Minibinder variants against a Streptosporangiaceae thermonuclease family protein

The target was a thermonuclease family protein from Streptosporangiaceae.

Target sequence: MYAATVAKVVDGDTLDLVVDLGFGTSHKIRARLVGVYAPELGAAEGKGEQAAEFTRAWAAEHGPVLTVRTFRDRKERYGRYLATITSADGASLGEALVAAGHATTAP

Starting binder sequence: SNSDYYSPILHPLMEVRQEFDDKYGPEIGKAIHRFFLERIKKIPGYEKMSMEEAERLAAKIVAEFMEERRKQQ

Backbone model:
């Protein structure tokens, strides 16, 4: 588990994070929420943009420092990290997206 | 895309810590994470090594950590 801040919301289930690795070392990663599937930007009826706005609002409400757990995606060609993202009090971004109707647990 | 968001050594660095957390608990996971960071930070340009170099280095570091751990038993 790592402390992180959000550098950018790419879309509803994908974020750029600054991860604190310890020893005064931080590194940027592109994280994708594990097991959660938000509409892509450009999806019909603006659903992708709505999911991205939800994620941005959630990060603003529960940040600035979040907790990240990463998993390696051996199939990922662009170096993204599968991740869970939680607030300091244990609220899950992925669960919040699903509960709000902005993501599903199946593709 | 780009190099700012991809440093091959981070894959095994974070993966090893989390695997050790799961298998041996958070104290041992923190110990191997510190051990790993100490070694890679002595390598100039460690952020830009290839994935193959990163995996080989990670395997060496894990083996050294496990050897030291066994000596303490």
């Amino acid at each position: 588990m790592y402390a992180a801040t959000v550098a950018k919301v790419v879309d509803g289930d994908t974020l750029d994070l600054v991860v604190d690795l310890g020893f005064g070392t931080s590194h940027k990663i592109r994280a994708r929420l594990v097991g959660v599937y938000a509409p892509e930007l450009g999806a019909a009826e603006g659903k992708g943009e709505q999911a991205a706005e939800f994620t941005r609002a959630w990060a603003a409400e529960h940040g600035p420092v979040l907790t990240v757990r990463t998993f390696r995606d051996r199939k990922e060609r662009y170096g993204r990290y599968l991740a869970t993202i939680t607030s300091a009090d244990g609220a899950s971004l992925g669960e919040a997206l699903v509960a709000a109707g902005h993501a599903t647990t199946a593709p | 895309s780009n190099s700012d968001y991809y440093s091959p050594i981070l894959h095994p660095l974070m993966e090893v810590r989390q695997e050790f957390d799961d298998k041996y608990g958070p104290e041992i996971g923190k110990a191997i994470h510190r051990f790993f960071l100490e070694r890679i930070k002595k390598i100039p340009g460690y952020e830009k090594m290839s994935m193959e170099e990163a995996e080989r280095l990670a395997a060496k570091i894990v083996a050294e950590f496990m050897e030291e751990r066994r000596k303490q038993q």

All structures and binding changes described here were predicted by computation, not observed in experiments.

For Y5F, predicted binding was about the same as for the baseline, meaning the best design so far, here the starting binder. In a binder loop, Tyr5 rested against target Asp16, Lys28 and Ile29, and Phe5 did likewise, suggesting that the ring sufficed without its hydroxyl. The substitution was not kept.

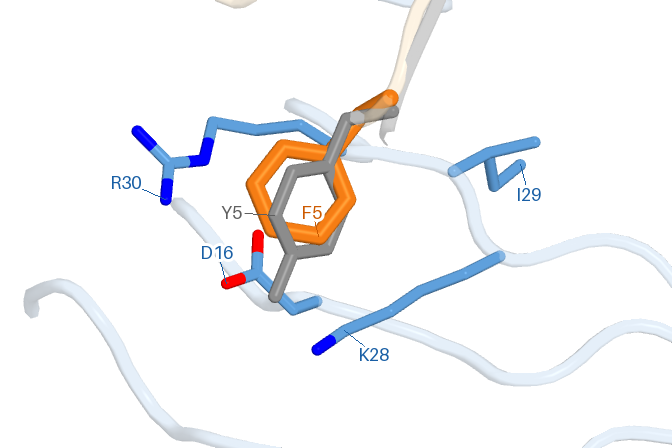
Y5F beside target Asp16, Lys28, Ile29 and Arg30, with the old side chain in gray, the new one in orange and target residues in blue. In every panel, a dashed line is a polar contact in that particular model; the discussion ignores those that don't recur across predictions.

As a variant of the baseline, L37K was predicted to be a weaker binder. Leu37, in binder helix 2, lay against target Leu21 and Phe23, whereas the lysine variant could not be placed reliably on the target. A charged group was probably costly to bury against these hydrophobic side chains. Leu37 stayed.

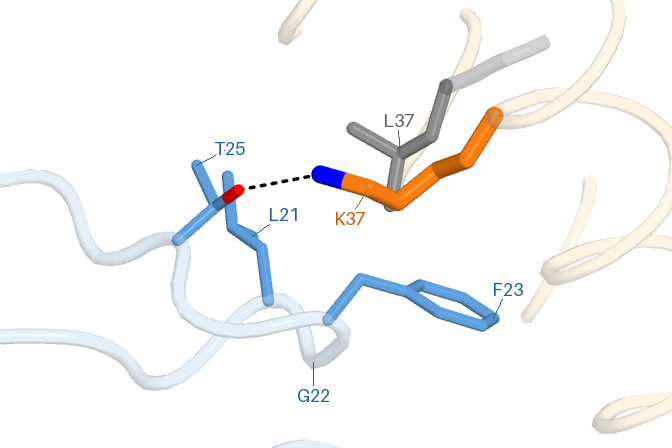
L37K with target Leu21, Gly22, Phe23 and Thr25.

The H11D variant was predicted to associate with the target about as readily as the baseline. His11, in binder helix 1, leaned on target Tyr81. Asp11 hydrogen-bonded to target His27, Tyr81 and the Gly79 backbone, and touched Tyr78. The binder also shifted, and among other changes its Tyr6 left target Gly79 and its Leu37 left target Leu21. Gains and losses may have cancelled, and the baseline was unchanged.

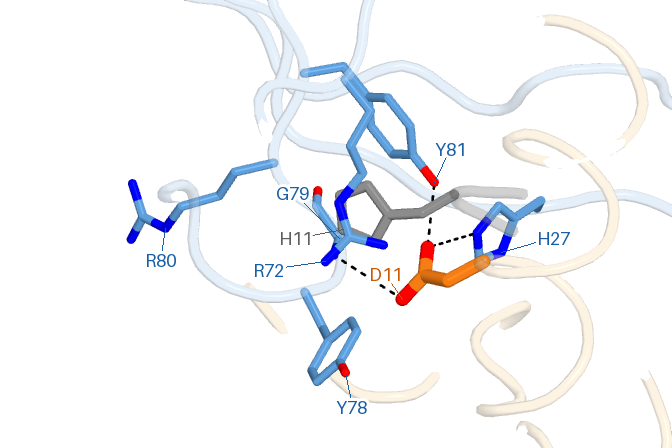
H11D with target His27, Tyr78, Gly79 and Tyr81.

With M14N/Q18Y, predicted binding suffered. In binder helix 1, Met14 had nestled among target Tyr2, Thr70 and Tyr81, while Gln18 had hydrogen-bonded to the target backbone at Thr70. The variant gave no dependable complex. Lost hydrophobic packing or the bulk of the new tyrosine could have been responsible, and neither substitution was kept.

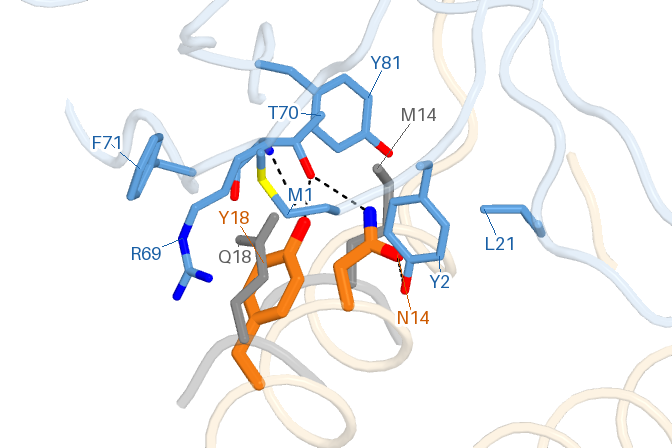
M14N/Q18Y with target Tyr2, Leu21, Thr70, Phe71 and Tyr81.

Compared with the baseline, R34K was modelled as a roughly equal binder. Arg34, in binder helix 2, lay against target Phe23, as did Lys34. Both have a long hydrocarbon stem that can cover a ring, which may explain the tolerance. Arg34 was retained.

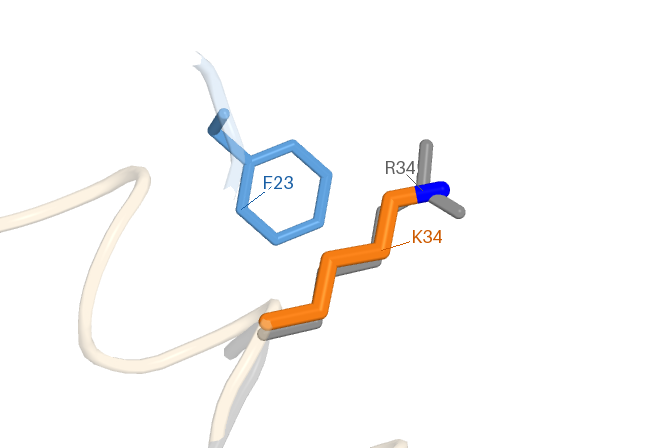
R34K beside target Phe23.

The R34W variant was expected to associate about as readily as the baseline. Binder Trp34 kept the contact with target Phe23, and elsewhere binder Tyr5 reached target Arg30 while binder Arg17 and Gln18 reached target Tyr2. Neither the larger ring nor these additions brought an evident advantage, so Arg34 remained.

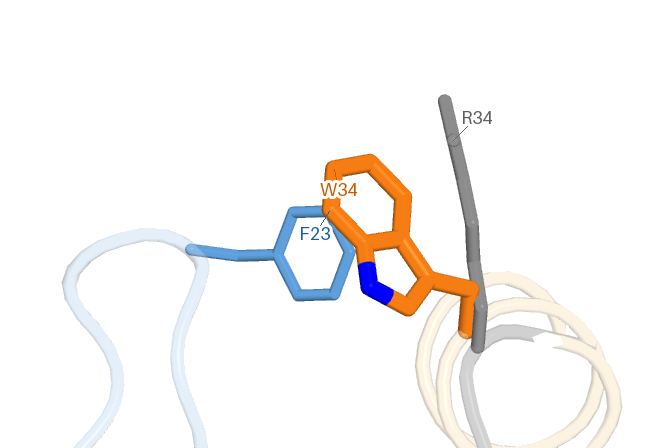
R34W beside target Phe23.

In the case of E38P, computed binding worsened. Neither Glu38 nor Pro38, in binder helix 2, made lasting contact with the target, so direct contacts did not explain the loss. Proline lacks the backbone NH needed for helical hydrogen bonding and may have disturbed the helix beside binder Leu37. It was discarded.

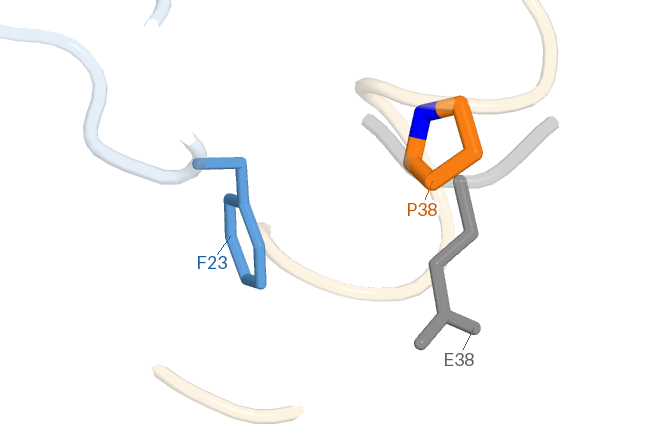
E38P with target Phe23.

Relative to the baseline, S7D was a weaker binder in the prediction. Ser7, in a binder loop, only grazed target His27 and Tyr81, and the aspartate variant had no well-defined placement. A larger, charged side chain may have fitted poorly there, although such faint contacts left the cause uncertain. Ser7 stayed.

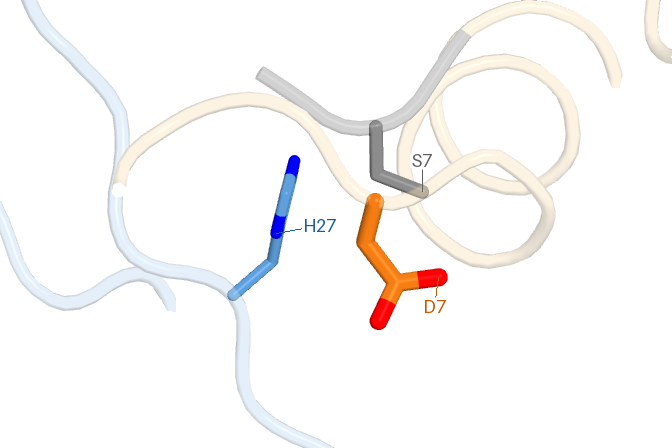
S7D near target His27.

The H11D/M51E variant was predicted to associate more readily than the baseline. Where binder His11 had rested on target Tyr81, Asp11 hydrogen-bonded to target His27 and Tyr81, both suitable donors for a carboxylate. In binder helix 3, Met51 had brushed target Arg72, while Glu51 had no consistent partner. The binder moved, its Tyr5 gaining a hydrogen bond to target Asp16 and its Leu10 reaching target Leu21 and Thr25, while its Glu55 lost a salt bridge to target Arg72. Since H11D alone had been neutral, the gain appeared to need M51E, either by itself or in combination. Both substitutions entered the baseline.

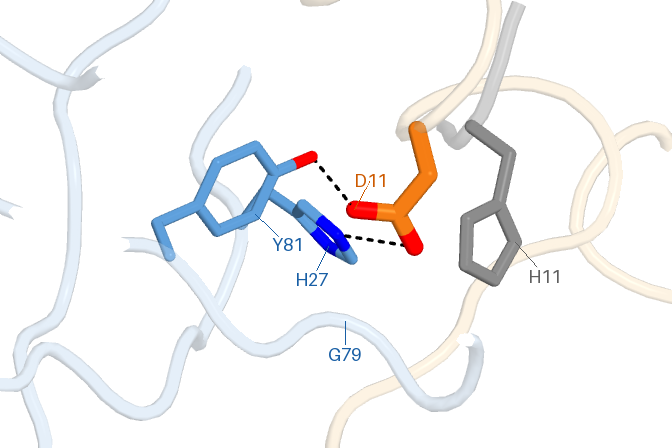
H11D with target His27, Gly79 and Tyr81, the old binder superimposed on the new pose.

With M14N alone, predicted binding fell sharply. Binder Met14 sat among target Tyr2, Leu21, Ile29 and Tyr81, and with asparagine no reliable complex emerged. A short polar amide probably could not replace a long, flexible hydrophobic chain in these surroundings. Met14 was retained.

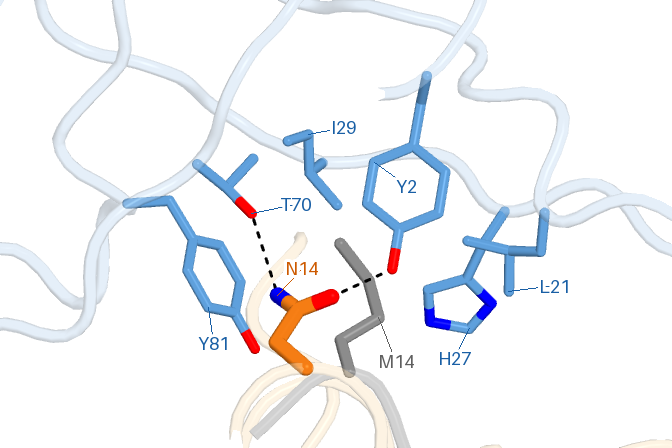
M14N with target Tyr2, Leu21, Ile29 and Tyr81.

As a variant of the baseline, E19D was predicted to bind about equally well. Position 19, in binder helix 1, had no persistent target contact with either acid, so shortening it apparently changed little. The substitution was not carried forward.

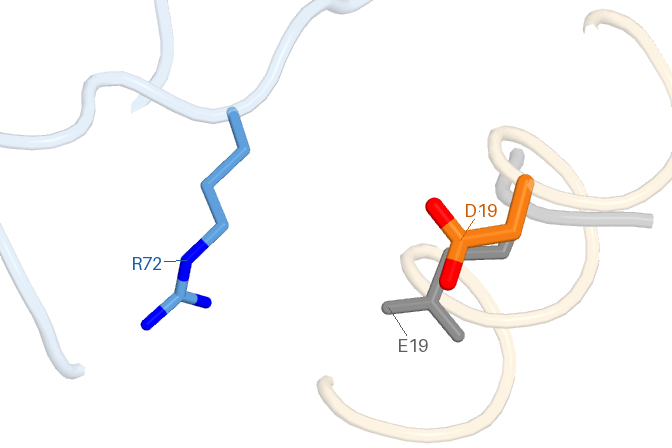
E19D with target Arg72.

The L37Q/K41R variant was computed to associate far less readily than the baseline. In binder helix 2, Leu37 had covered target Leu21, Phe23 and Thr25, and binder Lys41 had hydrogen-bonded to that threonine. The variant could not be positioned with confidence. As with L37K, a polar residue at position 37 was a plausible cause, but K41R might have contributed. Both were dropped.

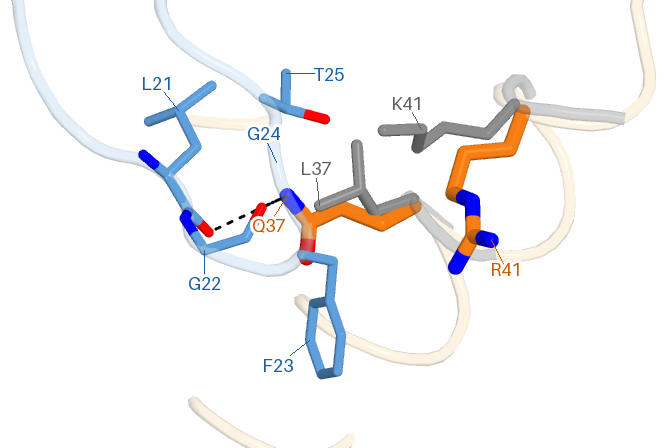
L37Q/K41R with target Leu21, Phe23 and Thr25.

For M14E/R17K, predicted binding suffered greatly. In binder helix 1, Met14 had filled the site beside target Tyr2, Leu21, Ile29 and Tyr81, whereas Arg17 had only skimmed target Met1 and Tyr2. No convincing bound arrangement remained. Given the M14N result, placing a charge in the hydrophobic site seemed the likelier cause, although R17K was not tested separately. The baseline stood.

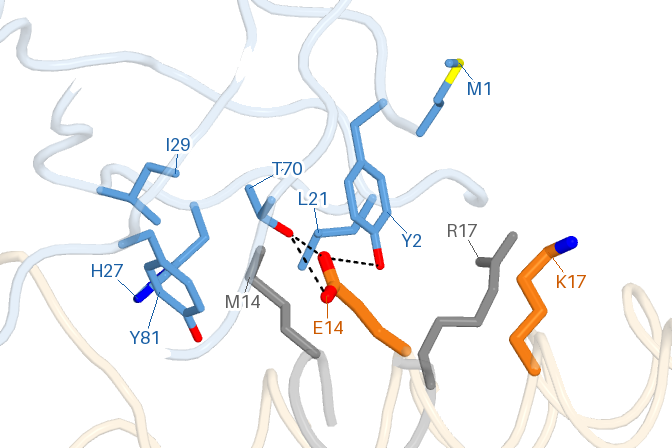
M14E/R17K with target Met1, Tyr2, Leu21, Ile29 and Tyr81.

Set against the baseline, N2T was modelled as a similarly effective binder. Asn2, in the binder's N-terminal loop, made only glancing contact with target Arg30 and Tyr78, and Thr2 made none that lasted. There was apparently little to lose, and Asn2 stayed.

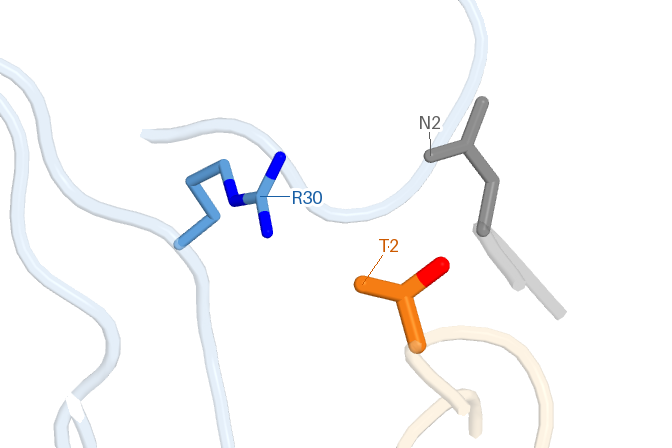
N2T with target Arg30, the old binder superimposed on the new pose.

The E38M variant was predicted to associate more readily than the baseline. Glu38, in binder helix 2, had no regular partner, but Met38 settled against target Phe23, alongside binder Leu37. Methionine suits a helix, unlike the proline tried earlier, and probably extended the hydrophobic cover over the ring. E38M joined the baseline.

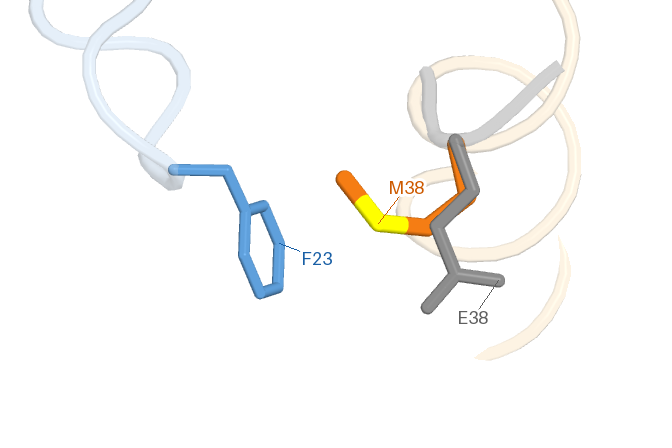
E38M beside target Phe23.

In the case of L10M/D11R, computed binding became much weaker. In binder helix 1, Met10 kept the leucine's contacts with target Leu21 and His27 but not Thr25. Binder Arg11 gave up the aspartate's hydrogen bond to target His27 and bonded to the target backbone at Glu76, Gly79 and Arg80, while still touching Tyr81. The binder shifted, pulling its Leu37 off target Leu21 and its Met38 off target Phe23. The new polar contacts apparently did not repay these losses. Neither substitution could be blamed individually, and neither was kept.

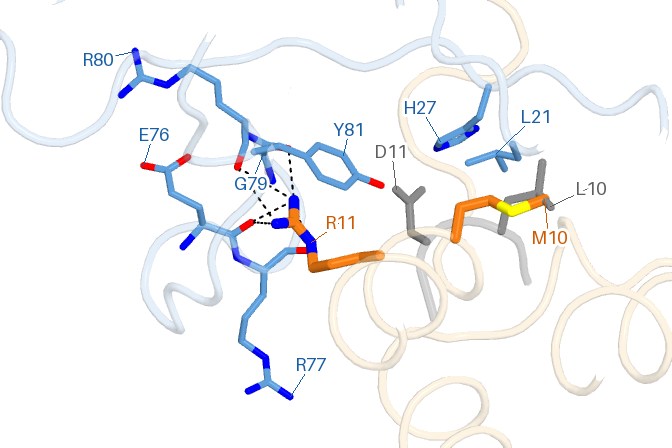
L10M/D11R with target Leu21, His27, Glu76, Gly79, Arg80 and Tyr81.

As a variant of the baseline, S1G/E15Y was predicted to be a weaker binder. The binder's first residue had no stable target contact either way. In binder helix 1, Glu15 had formed a salt bridge with target Arg72; Tyr15 lay against that arginine and hydrogen-bonded to it, but offered no opposite charge. The binder also moved, losing its Tyr5 hydrogen bond to target Asp16 and its Leu10 contact with target Leu21. The lost charge pair was a plausible cause, though not an isolated one. Both substitutions were set aside.

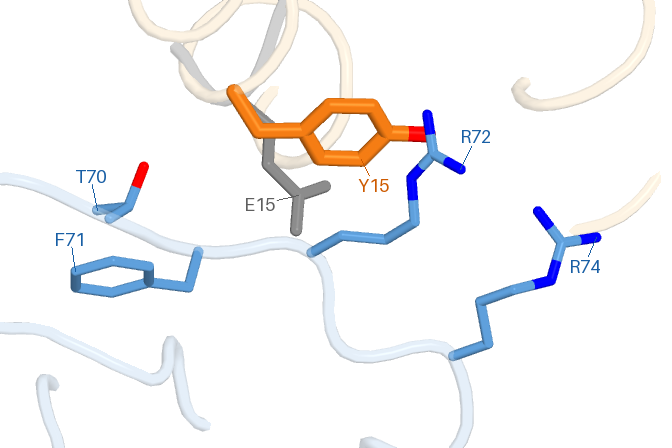
E15Y with target Thr70, Phe71, Arg72 and Arg74, the old binder superimposed on the new pose.

The Y5F variant, made this time on the updated baseline, was expected to associate about as readily as that design. Binder Phe5 lost the tyrosine's hydrogen bond to target Asp16 but still lay against target Asp16, Lys28 and Ile29, and also reached Arg30. The hydroxyl again seemed dispensable, and Tyr5 was left in place.

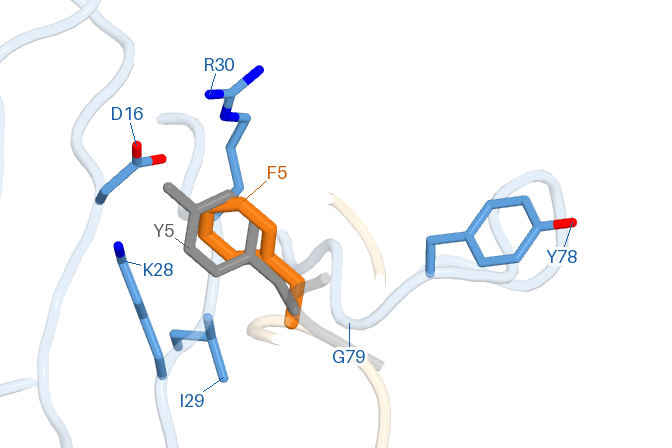
Y5F with target Asp16, Lys28, Ile29 and Arg30.

With D4E, predicted binding improved. Asp4, in the binder's N-terminal loop, had no sustained target contact, while Glu4 just reached target Arg30. The longer side chain may have brought its negative charge nearer the arginine, but so light a contact did not fully explain the gain. D4E was kept.

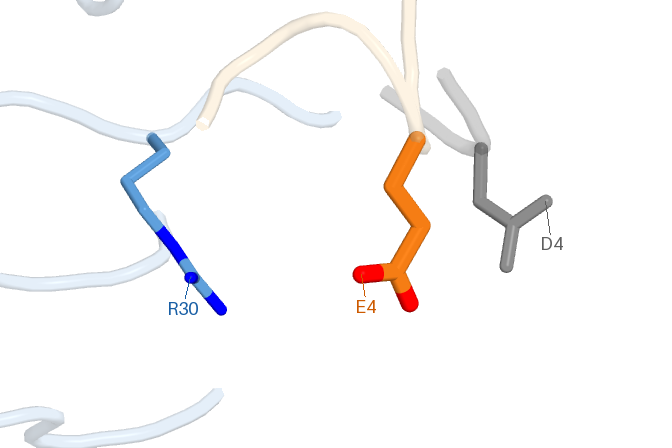
D4E near target Arg30.

The best design overall carried D4E/H11D/E38M/M51E and was predicted to bind far better than the starting binder. In its confidently modelled interface, binder Glu51 and Glu55 formed salt bridges with target Arg77, a partner that Glu51 had lacked when first introduced.

Final binder sequence: SNSEYYSPILDPLMEVRQEFDDKYGPEIGKAIHRFFLMRIKKIPGYEKMSEEEAERLAAKIVAEFMEERRKQQ

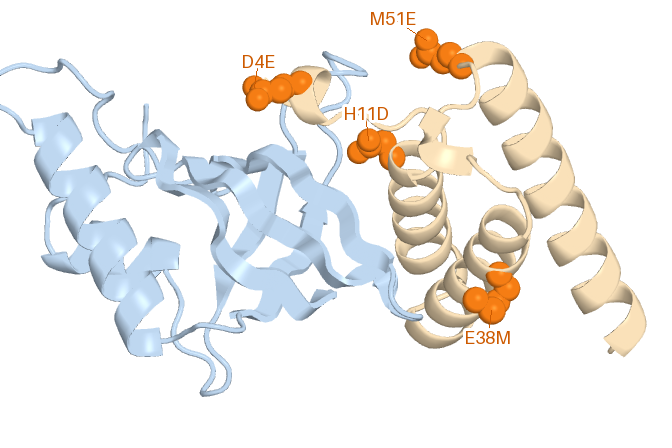
The whole final complex, with the target in pale blue, the binder in pale orange and side chains that differ from the start as orange spheres.

The predictions favored a hydrophobic center, with binder Met14 among target Tyr2, Leu21, Ile29 and Tyr81, binder Leu10 against target Leu21 and His27, and binder Leu37 and Met38 over target Phe23. Around it they favored acidic binder residues: Asp11 hydrogen-bonded to target His27 and Tyr81, which helped when accompanied by Glu51; Glu4 near target Arg30; and, less certainly, Glu15 paired with target Arg72. Binder position 5 accepted either tyrosine or phenylalanine, and position 34 accepted arginine, lysine or tryptophan. The predictions disfavored polar or charged residues at binder positions 14 and 37, proline at 38, aspartate at 7, and the combinations L10M/D11R and S1G/E15Y, in which new hydrogen bonds came with a loss of hydrophobic contact around target Leu21.